Refining a minibinder against a YugN-like family protein

The target is a YugN-like family protein from Bacillales, and the sequence used here may be a single domain of it.

Target sequence: MKFESFGIENITADLNRLDDLMPQYGLIRAEQWDYERVSYDRKFELKEGIFYLRILGYATEGDVGAHRAVIKLMVPLLGKHYYPHGVEYGEGEDFPSSLVKQSEKILAQVKEELTQFNGL

Starting design, a minibinder of 66 residues: QTEFELTQREKEALQARLRRRREERRRRGAGGAPTAEEEAEDERLQEALAPLMTKLEGMRYAMQHQ

In silico complex, binder last:
Amino acid sequence: MKFESFGIENITADLNRLDDLMPQYGLIRAEQWDYERVSYDRKFELKEGIFYLRILGYATEGDVGAHRAVIKLMVPLLGKHYYPHGVEYGEGEDFPSSLVKQSEKILAQVKEELTQFNGL
Amino acid sequence: QTEFELTQREKEALQARLRRRREERRRRGAGGAPTAEEEAEDERLQEALAPLMTKLEGMRYAMQHQ
């Protein structure tokens, strides 16, 4: 599932700010696949299964490995975990309405934080 | 694994294309800024790259939890 209308896609932010902010909303940086991208994931353990809210980003400036990067965020994804295959972020999956609502609330809060300039 | 290896190669090809495009821009004139068209194409490449990396993540997870 994609959250295209939530204004997260194309936000640019300093990597250190993202690393400070995202954990406040349970979005934990995933294992690095390379030094030019990041993934922030929040796990949900529900009776319907295990789900992840994922915000991907890539460096437009600098280097993630050196913590000197400007990150451009991509469209947020909601996916369902399938043991032992991993998480499916594709279309056609049914998600609990409460999970979708919670995800939307988290994204709105993250957007608000990232679009407020604090002069830092 | 053959599917894993093919997916890894496709990912590496897109990453190499992105690196080459950035290097070409840097040579163009003291770190020349991308044009709007160049930014849009890089965005398309990054959007193509993301699902490959997610697929590789899933395959690595599956190999660890058999």
């Amino acid at each position: 599932m994609k959250f295209e209308s939530f204004g997260i896609e194309n936000i640019t932010a300093d990597l250190n700010r993202l690393d400070d902010l995202m954990p406040q909303y349970g979005l934990i940086r995933a294992e690095q696949w390379d030094y030019e991208r990041v993934s922030y994931d929040r796990k949900f353990e529900l009776k319907e299964g295990i789900f992840y809210l994922r915000i991907l980003g890539y460096a437009t400036e600098g280097d993630v490995g050196a913590h000197r990067a400007v990150i451009k965020l991509m469209v947020p994804l909601l996916g369902k975990h399938y043991y032992p295959h991993g998480v499916e972020y594709g279309e056609g999956e049914d998600f609990p309405s409460s999970l979708v609502k919670q995800s939307e609330k988290i994204l709105a809060q993250v957007k608000e934080e990232l679009t407020q300039f604090n002069g830092l | 694994q053959t599917e894993f290896e093919l997916t890894q190669r496709e990912k590496e090809a897109l990453q190499a294309r992105l690196r080459r495009r950035r290097e070409e821009r840097r040579r163009r004139g003291a770190g020349g800024a991308p044009t709007a068209e160049e930014e849009a194409e890089d965005e398309r490449l990054q959007e193509a790259l993301a699902p490959l990396m997610t697929k590789l993540e899933g395959m690595r997870y599956a190999m660890q939890h058999q």

All structures and outcomes here come from computer prediction, and none has been confirmed by experiment.

The starting design meets the target mainly through its second helix. Along that helix, binder Gln46 hydrogen bonds to target Arg37 and rests against target Tyr58, while binder Glu47 lies near the like-charged target Glu9. Binder Leu49, Ala50, Met53 and Thr54 cover a surface formed by target Trp33, Arg37, Met74 and Tyr89, and binder Glu57 makes a salt bridge with target Arg54. Toward the end of the helix, binder Tyr61, Ala62 and His65 meet the target stretch from His81 to Gly86. The first helix adds a hydrogen bond from binder Gln15 to target Asp34 and a salt bridge from binder Arg22 to target Glu36.

Each candidate is built on, and compared with, the best design so far, called the template.

1. The first candidate combines Q15R and H65N. Binder Gln15 hydrogen bonds to target Asp34, and binder His65 lies against target Tyr83 and Pro84. Compared with the template, the pair is predicted to produce looser binding. The candidate cannot be placed reliably on the target, so its contacts are unknown. Arginine may fit poorly despite a charge that complements the aspartate, or asparagine may cover the target's rings less well than histidine. Neither substitution is kept.

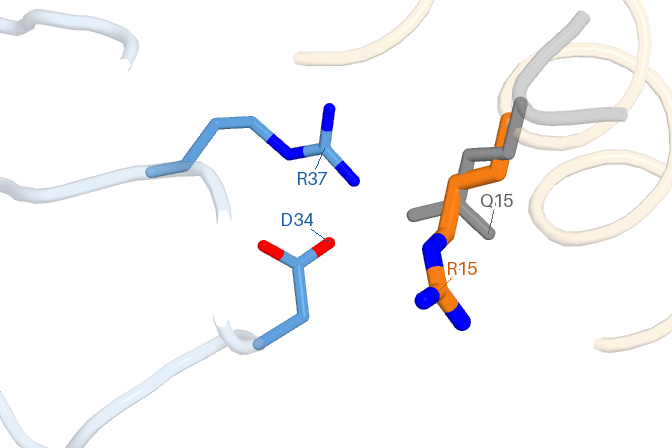
Q15R beside target Asp34 and Arg37, with the old side chain in gray, the new one in orange and the target's residues in blue. Only one of the repeated predictions is pictured each time, with dashes for its possible hydrogen bonds; the text counts only contacts that most of the models share.

2. Q46N shortens binder Gln46, which hydrogen bonds to target Arg37 and leans on target Tyr58. Carrying Q46N, the binder is expected to attach more firmly. Asn46 keeps the same interactions, so the contacts alone do not explain the gain. One possibility is that an amide on a shorter stem has less freedom to lose when it binds. Q46N enters the template.

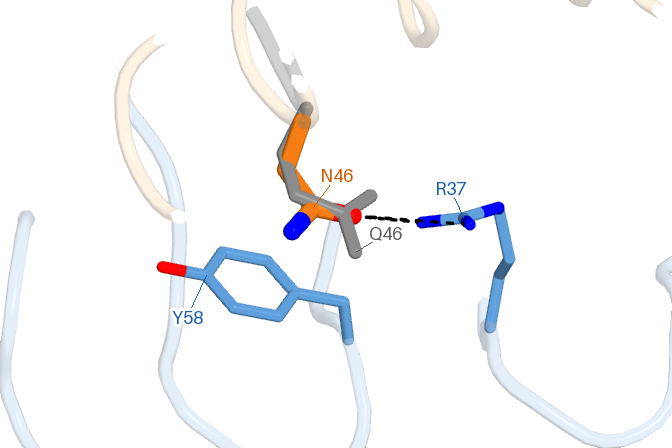
Q46N with target Arg37 and Tyr58.

3. A50K puts a long, positively charged side chain in place of binder Ala50, which sits against target Met74 midway along the second helix. The predicted effect on affinity is strongly detrimental, and no dependable bound arrangement emerges. Alanine probably lets the helix approach the target closely, whereas lysine would need more room and would bring a charge against a nonpolar side chain. Ala50 stays.

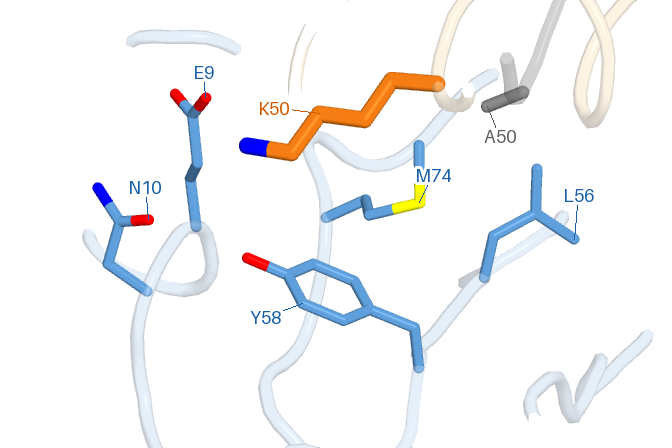
A50K among target Glu9, Asn10, Leu56, Tyr58 and Met74.

4. Y61I replaces binder Tyr61, which hydrogen bonds to target His81 and nestles against that residue and target Pro84, His85 and Gly86. The call on predicted binding: much worse. How this candidate would sit is uncertain. Isoleucine is hydrophobic, but it has neither a broad, flat ring nor a hydroxyl, and so probably cannot reproduce the fit of tyrosine. The template is unchanged.

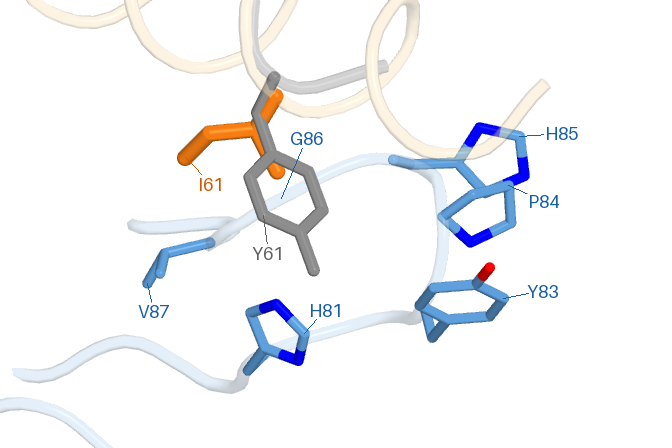
Y61I laid onto the earlier design's pose, with target His81, Tyr83, Pro84, His85, Gly86 and Val87.

5. T54Q and Y61Q come together. Binder Thr54 touches target Tyr89, and binder Tyr61 lies against target His81 and Pro84 through Gly86. I'd call the pair a predicted loser for binding the target. Binder Gln54 retains target Tyr89 and also reaches target Trp33, but binder Gln61 only grazes target His81, Pro84 and Gly86, and the hydrogen bond is gone. Losing the ring plausibly outweighs anything gained at position 54, although the substitutions are not tested separately. Both are dropped.

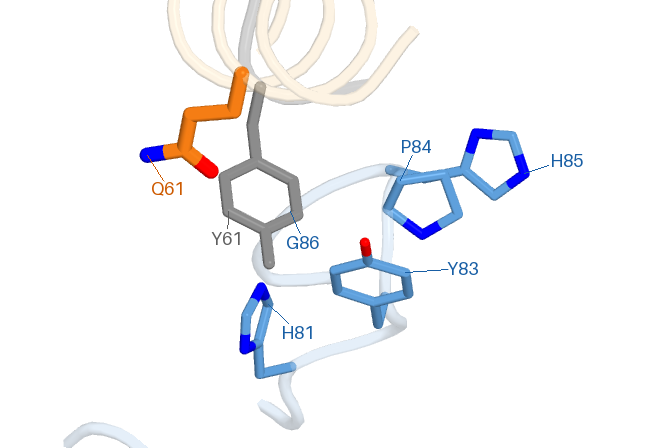
Y61Q with target His81, Tyr83, Pro84, His85 and Gly86.

6. Q15E and N46L each replace an amide. Binder Gln15 hydrogen bonds to target Asp34, while binder Asn46 hydrogen bonds to target Arg37 and contacts target Tyr58. Relative to the template, they produce far looser modelled binding, with no trustworthy placement to inspect. Glutamate could repel the target aspartate, and a leucine side chain cannot hydrogen bond to the target arginine. Either or both may be responsible, and the template keeps its amides.

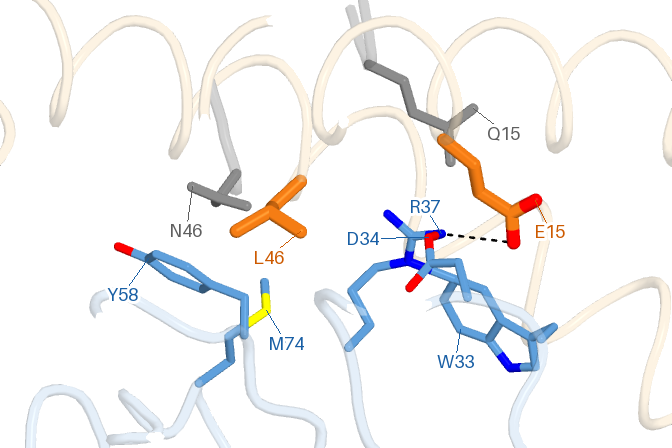
N46L and Q15E with target Trp33, Asp34, Arg37, Tyr58 and Met74.

7. M53V alters binder Met53, which lies across target Trp33 and Arg37. With M53V, the binder is predicted to hold the target less firmly. The valine only brushes target Arg37 and no longer reaches the tryptophan. This suggests that the position needs length as well as nonpolar character, since a short, branched side chain cannot span the same gap. Met53 is retained.

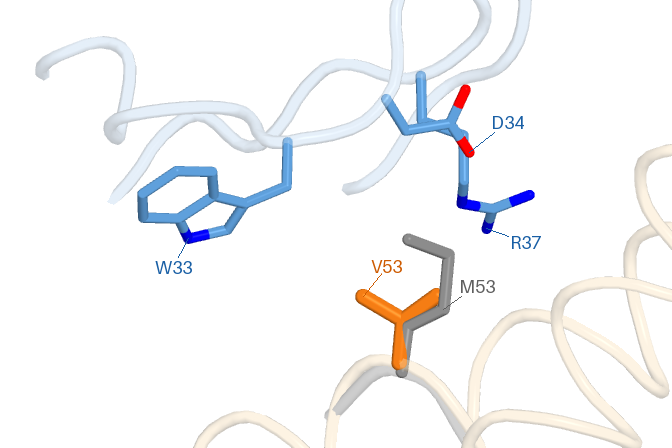
M53V with target Trp33, Asp34 and Arg37.

8. E47L removes the negative charge of binder Glu47, which sits close to the similarly charged target Glu9. The computed effect on affinity is severely detrimental, and the binder's position on the target becomes uncertain. The template's contacts do not explain this, because removing a repulsion would ordinarily help. Glutamate may support the binder's own helix or suit a site exposed to water. Glu47 stays, showing why an apparent charge conflict needs testing.

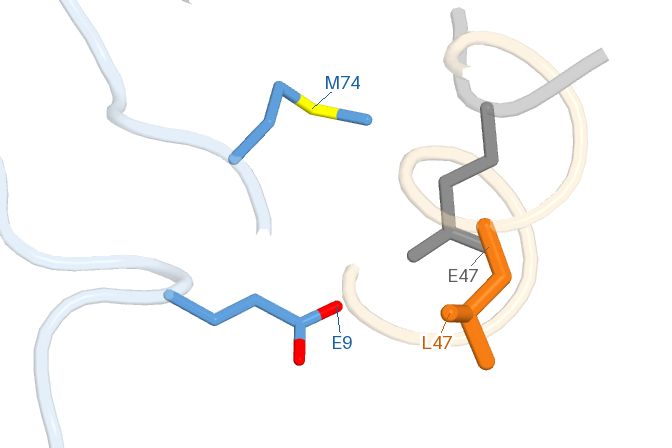
E47L with target Glu9 and Met74.

9. R22S trims binder Arg22, which reaches from the first helix to form a salt bridge with target Glu36. The call on expected binding: worse. Ser22 makes no lasting contact with the target. Being short and uncharged, it cannot replace the salt bridge, and the first helix probably loses an anchor as a result. The substitution is discarded.

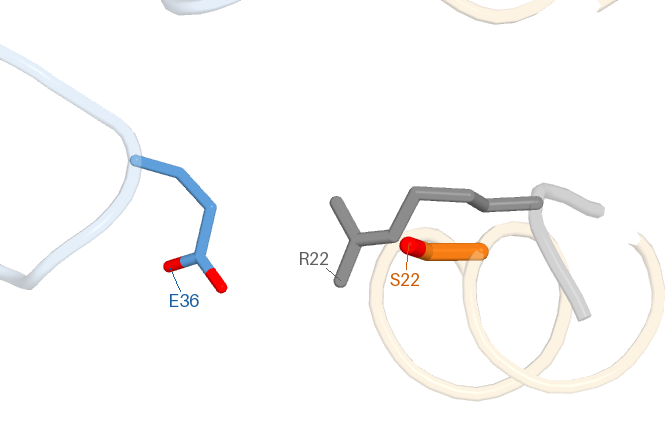
R22S with target Glu36.

10. E43Q and T54L both fall on the second helix. Binder Glu43 lies near the like-charged target Glu9, and binder Thr54 rests on target Tyr89. I'd call this pair a big winner for predicted binding. Binder Gln43 hydrogen bonds to target Asn10, while binder Leu54 fits against target Trp33, Arg54, Leu56 and Tyr89. The glutamine appears to trade a repulsion for a polar contact, and the leucine to fill a largely nonpolar hollow better than threonine does. Their shares of the gain cannot be separated, and both enter the template.

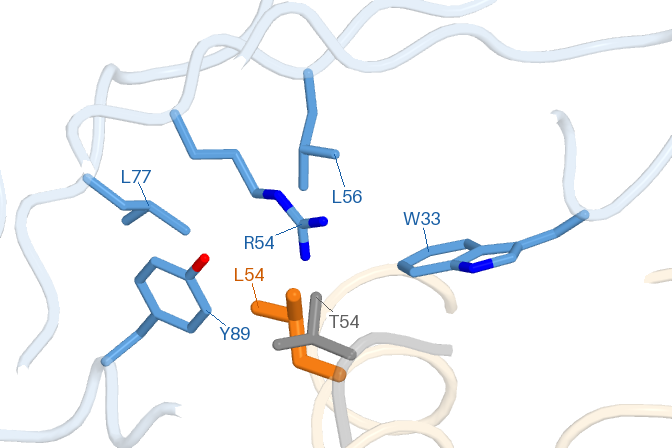
Binder T54L among target Trp33, Arg54, Leu56, Leu77 and Tyr89.

11. R22Q and E47Q replace charged side chains with neutral amides. Binder Arg22 pairs with target Glu36 and now also hydrogen bonds to the backbone of target Gly62, while binder Glu47 remains near target Glu9. Against the template, the pair produces much looser predicted binding, and its contacts cannot be read with confidence. Loss of the salt bridge is a likely contributor. Removing the charge at position 47 may also cost something, in line with E47L. Neither substitution is carried forward.

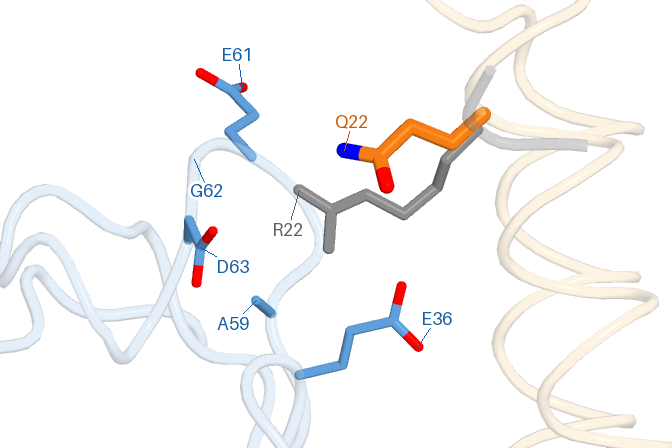
R22Q laid onto the earlier design's pose, with target Glu36, Ala59, Glu61, Gly62 and Asp63.

12. L54P and E57F change neighbouring turns of the second helix. Binder Leu54 contacts target Trp33, Arg54, Leu56 and Tyr89, and binder Glu57 touches target Trp33 and forms a salt bridge with target Arg54. Carrying both, the binder is expected to attach far less firmly, and no reliable complex is obtained. Proline lacks the backbone hydrogen that a helix uses for hydrogen bonding and may distort it, while phenylalanine cannot form a salt bridge. Either could account for the loss, and the template stands.

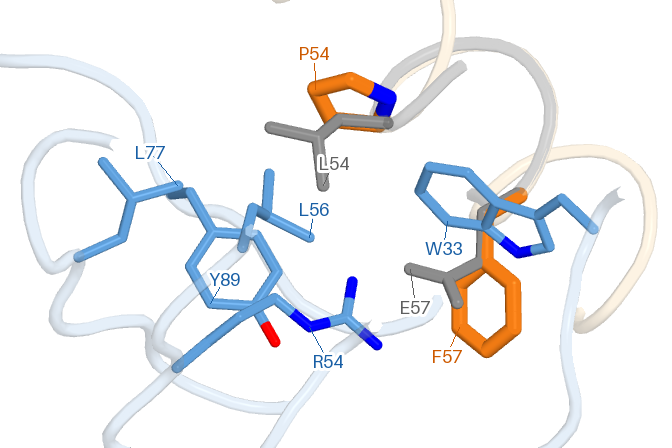
L54P and E57F laid onto the earlier design's pose, with target Trp33, Arg54, Leu56, Leu77 and Tyr89.

13. E39A and G58R also lie on the second helix. Binder Glu39 has no persistent target contact, and binder Gly58 only skims target His85. The predicted effect on affinity is beneficial. Binder Ala39 likewise has no regular partner, but binder Arg58 stretches along target Gly86, Val87 and Glu88 and forms a salt bridge with that glutamate. Elsewhere, binder Gln43 gains a hydrogen bond to target Lys72. The arginine offers the most visible explanation, but both substitutions could also steady the helix, so the credit stays with the pair. Both join the template.

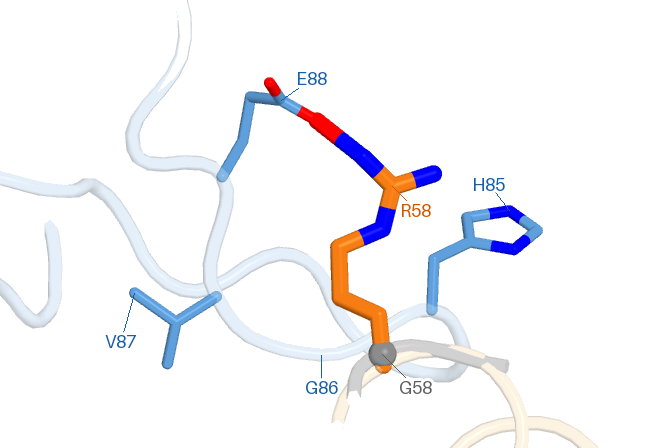
G58R with target His85, Gly86, Val87 and Glu88.

14. Y61L exchanges binder Tyr61, still hydrogen bonded to target His81 and lying against it and target Pro84, His85 and Gly86. The call on modelled binding: worse. Leu61 rests only on target Gly86. Binder Ala62 picks up contact with target His85, but binder Arg58 loses target Val87 and binder Gln66 loses target Pro84. Together with the isoleucine and glutamine candidates, this suggests that the site prefers a ring and a hydrogen-bonding group in one side chain. Tyr61 remains.

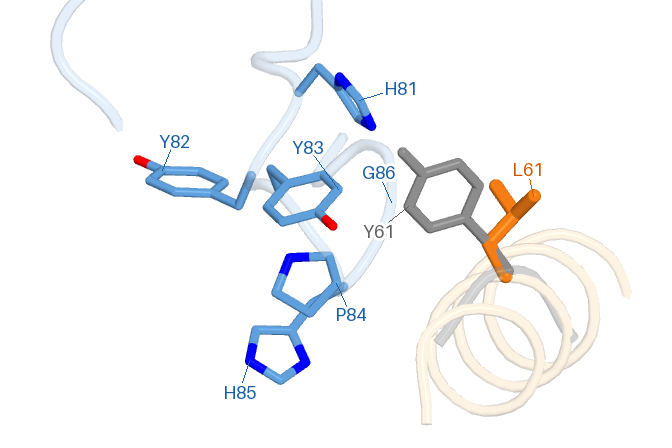
Y61L with target His81, Tyr82, Tyr83, Pro84, His85 and Gly86.

15. R60L replaces binder Arg60, a second-helix residue with no consistent target contact. I'd call R60L about neutral for predicted binding. Leu60 does reach target Trp33, but the contact may be too peripheral to matter, or its benefit may be offset by the loss of the arginine. The template keeps Arg60.

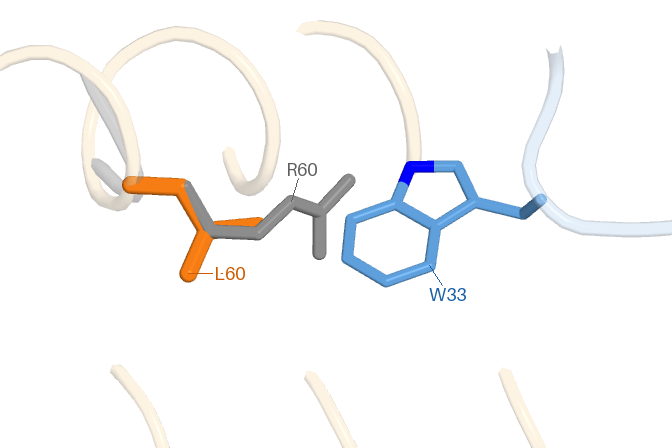
R60L with target Trp33.

16. R25Y and A30N alter binder Arg25 in the first helix and binder Ala30 in a loop, neither of which regularly touches the target. Compared with the template, they are predicted to produce roughly equivalent binding. The new tyrosine and asparagine do not engage the target either, which probably explains why little changes. They are not adopted.

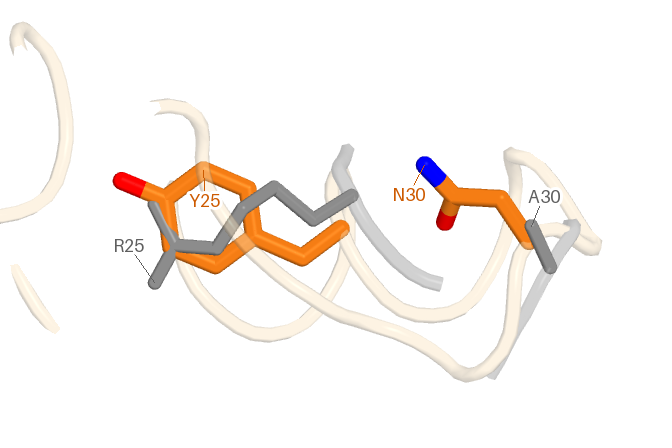
R25Y and A30N, with no target residue close enough to be drawn.

The best design overall is candidate 13, which carries E39A, E43Q, Q46N, T54L and G58R. It is predicted to bind far better than the starting design, and its interface is modelled with confidence.

Final sequence: QTEFELTQREKEALQARLRRRREERRRRGAGGAPTAEEAAEDQRLNEALAPLMLKLERMRYAMQHQ

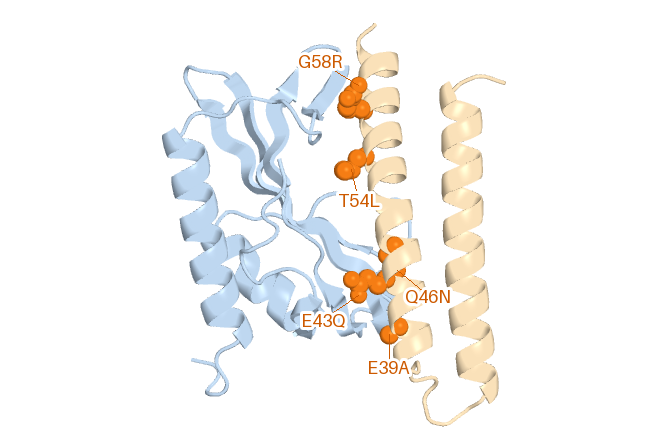
The whole final complex, with the target in pale blue, the binder in pale orange and the side chains that differ from the start as orange spheres.

Against this target, the predictions favor a helix with a nonpolar centre flanked by polar contacts. At the centre they favor a small residue at binder position 50 against target Met74, a long, flexible one at 53 against target Arg37, and leucine at 54 against target Arg54 and Tyr89. Binder Leu49 and the salt bridge from binder Glu57 to target Arg54 persist alongside them, although neither is tested alone.

On one flank, the predictions favor amides, with binder Asn46 facing target Arg37 and binder Gln43 facing target Lys72. On the other, they favor binder Tyr61 against target His81 and its neighbours, and binder Arg58 beside target Glu88, while binder His65 and Gln66 cover target Pro84. The support for Gln43, Leu54 and Arg58 comes from paired substitutions. On the first helix, they favor keeping binder Arg22 opposite target Glu36 and, less certainly, binder Gln15 opposite target Asp34.

The predictions disfavor a bulky, charged residue at binder position 50, short side chains at 22 or 53, aliphatic replacements for Tyr61 and, probably, proline within the binding helix. They also favor leaving binder Glu47 in place despite its like-charged neighbour. The substitutions tried at binder positions 25, 30 and 60 make little predicted difference.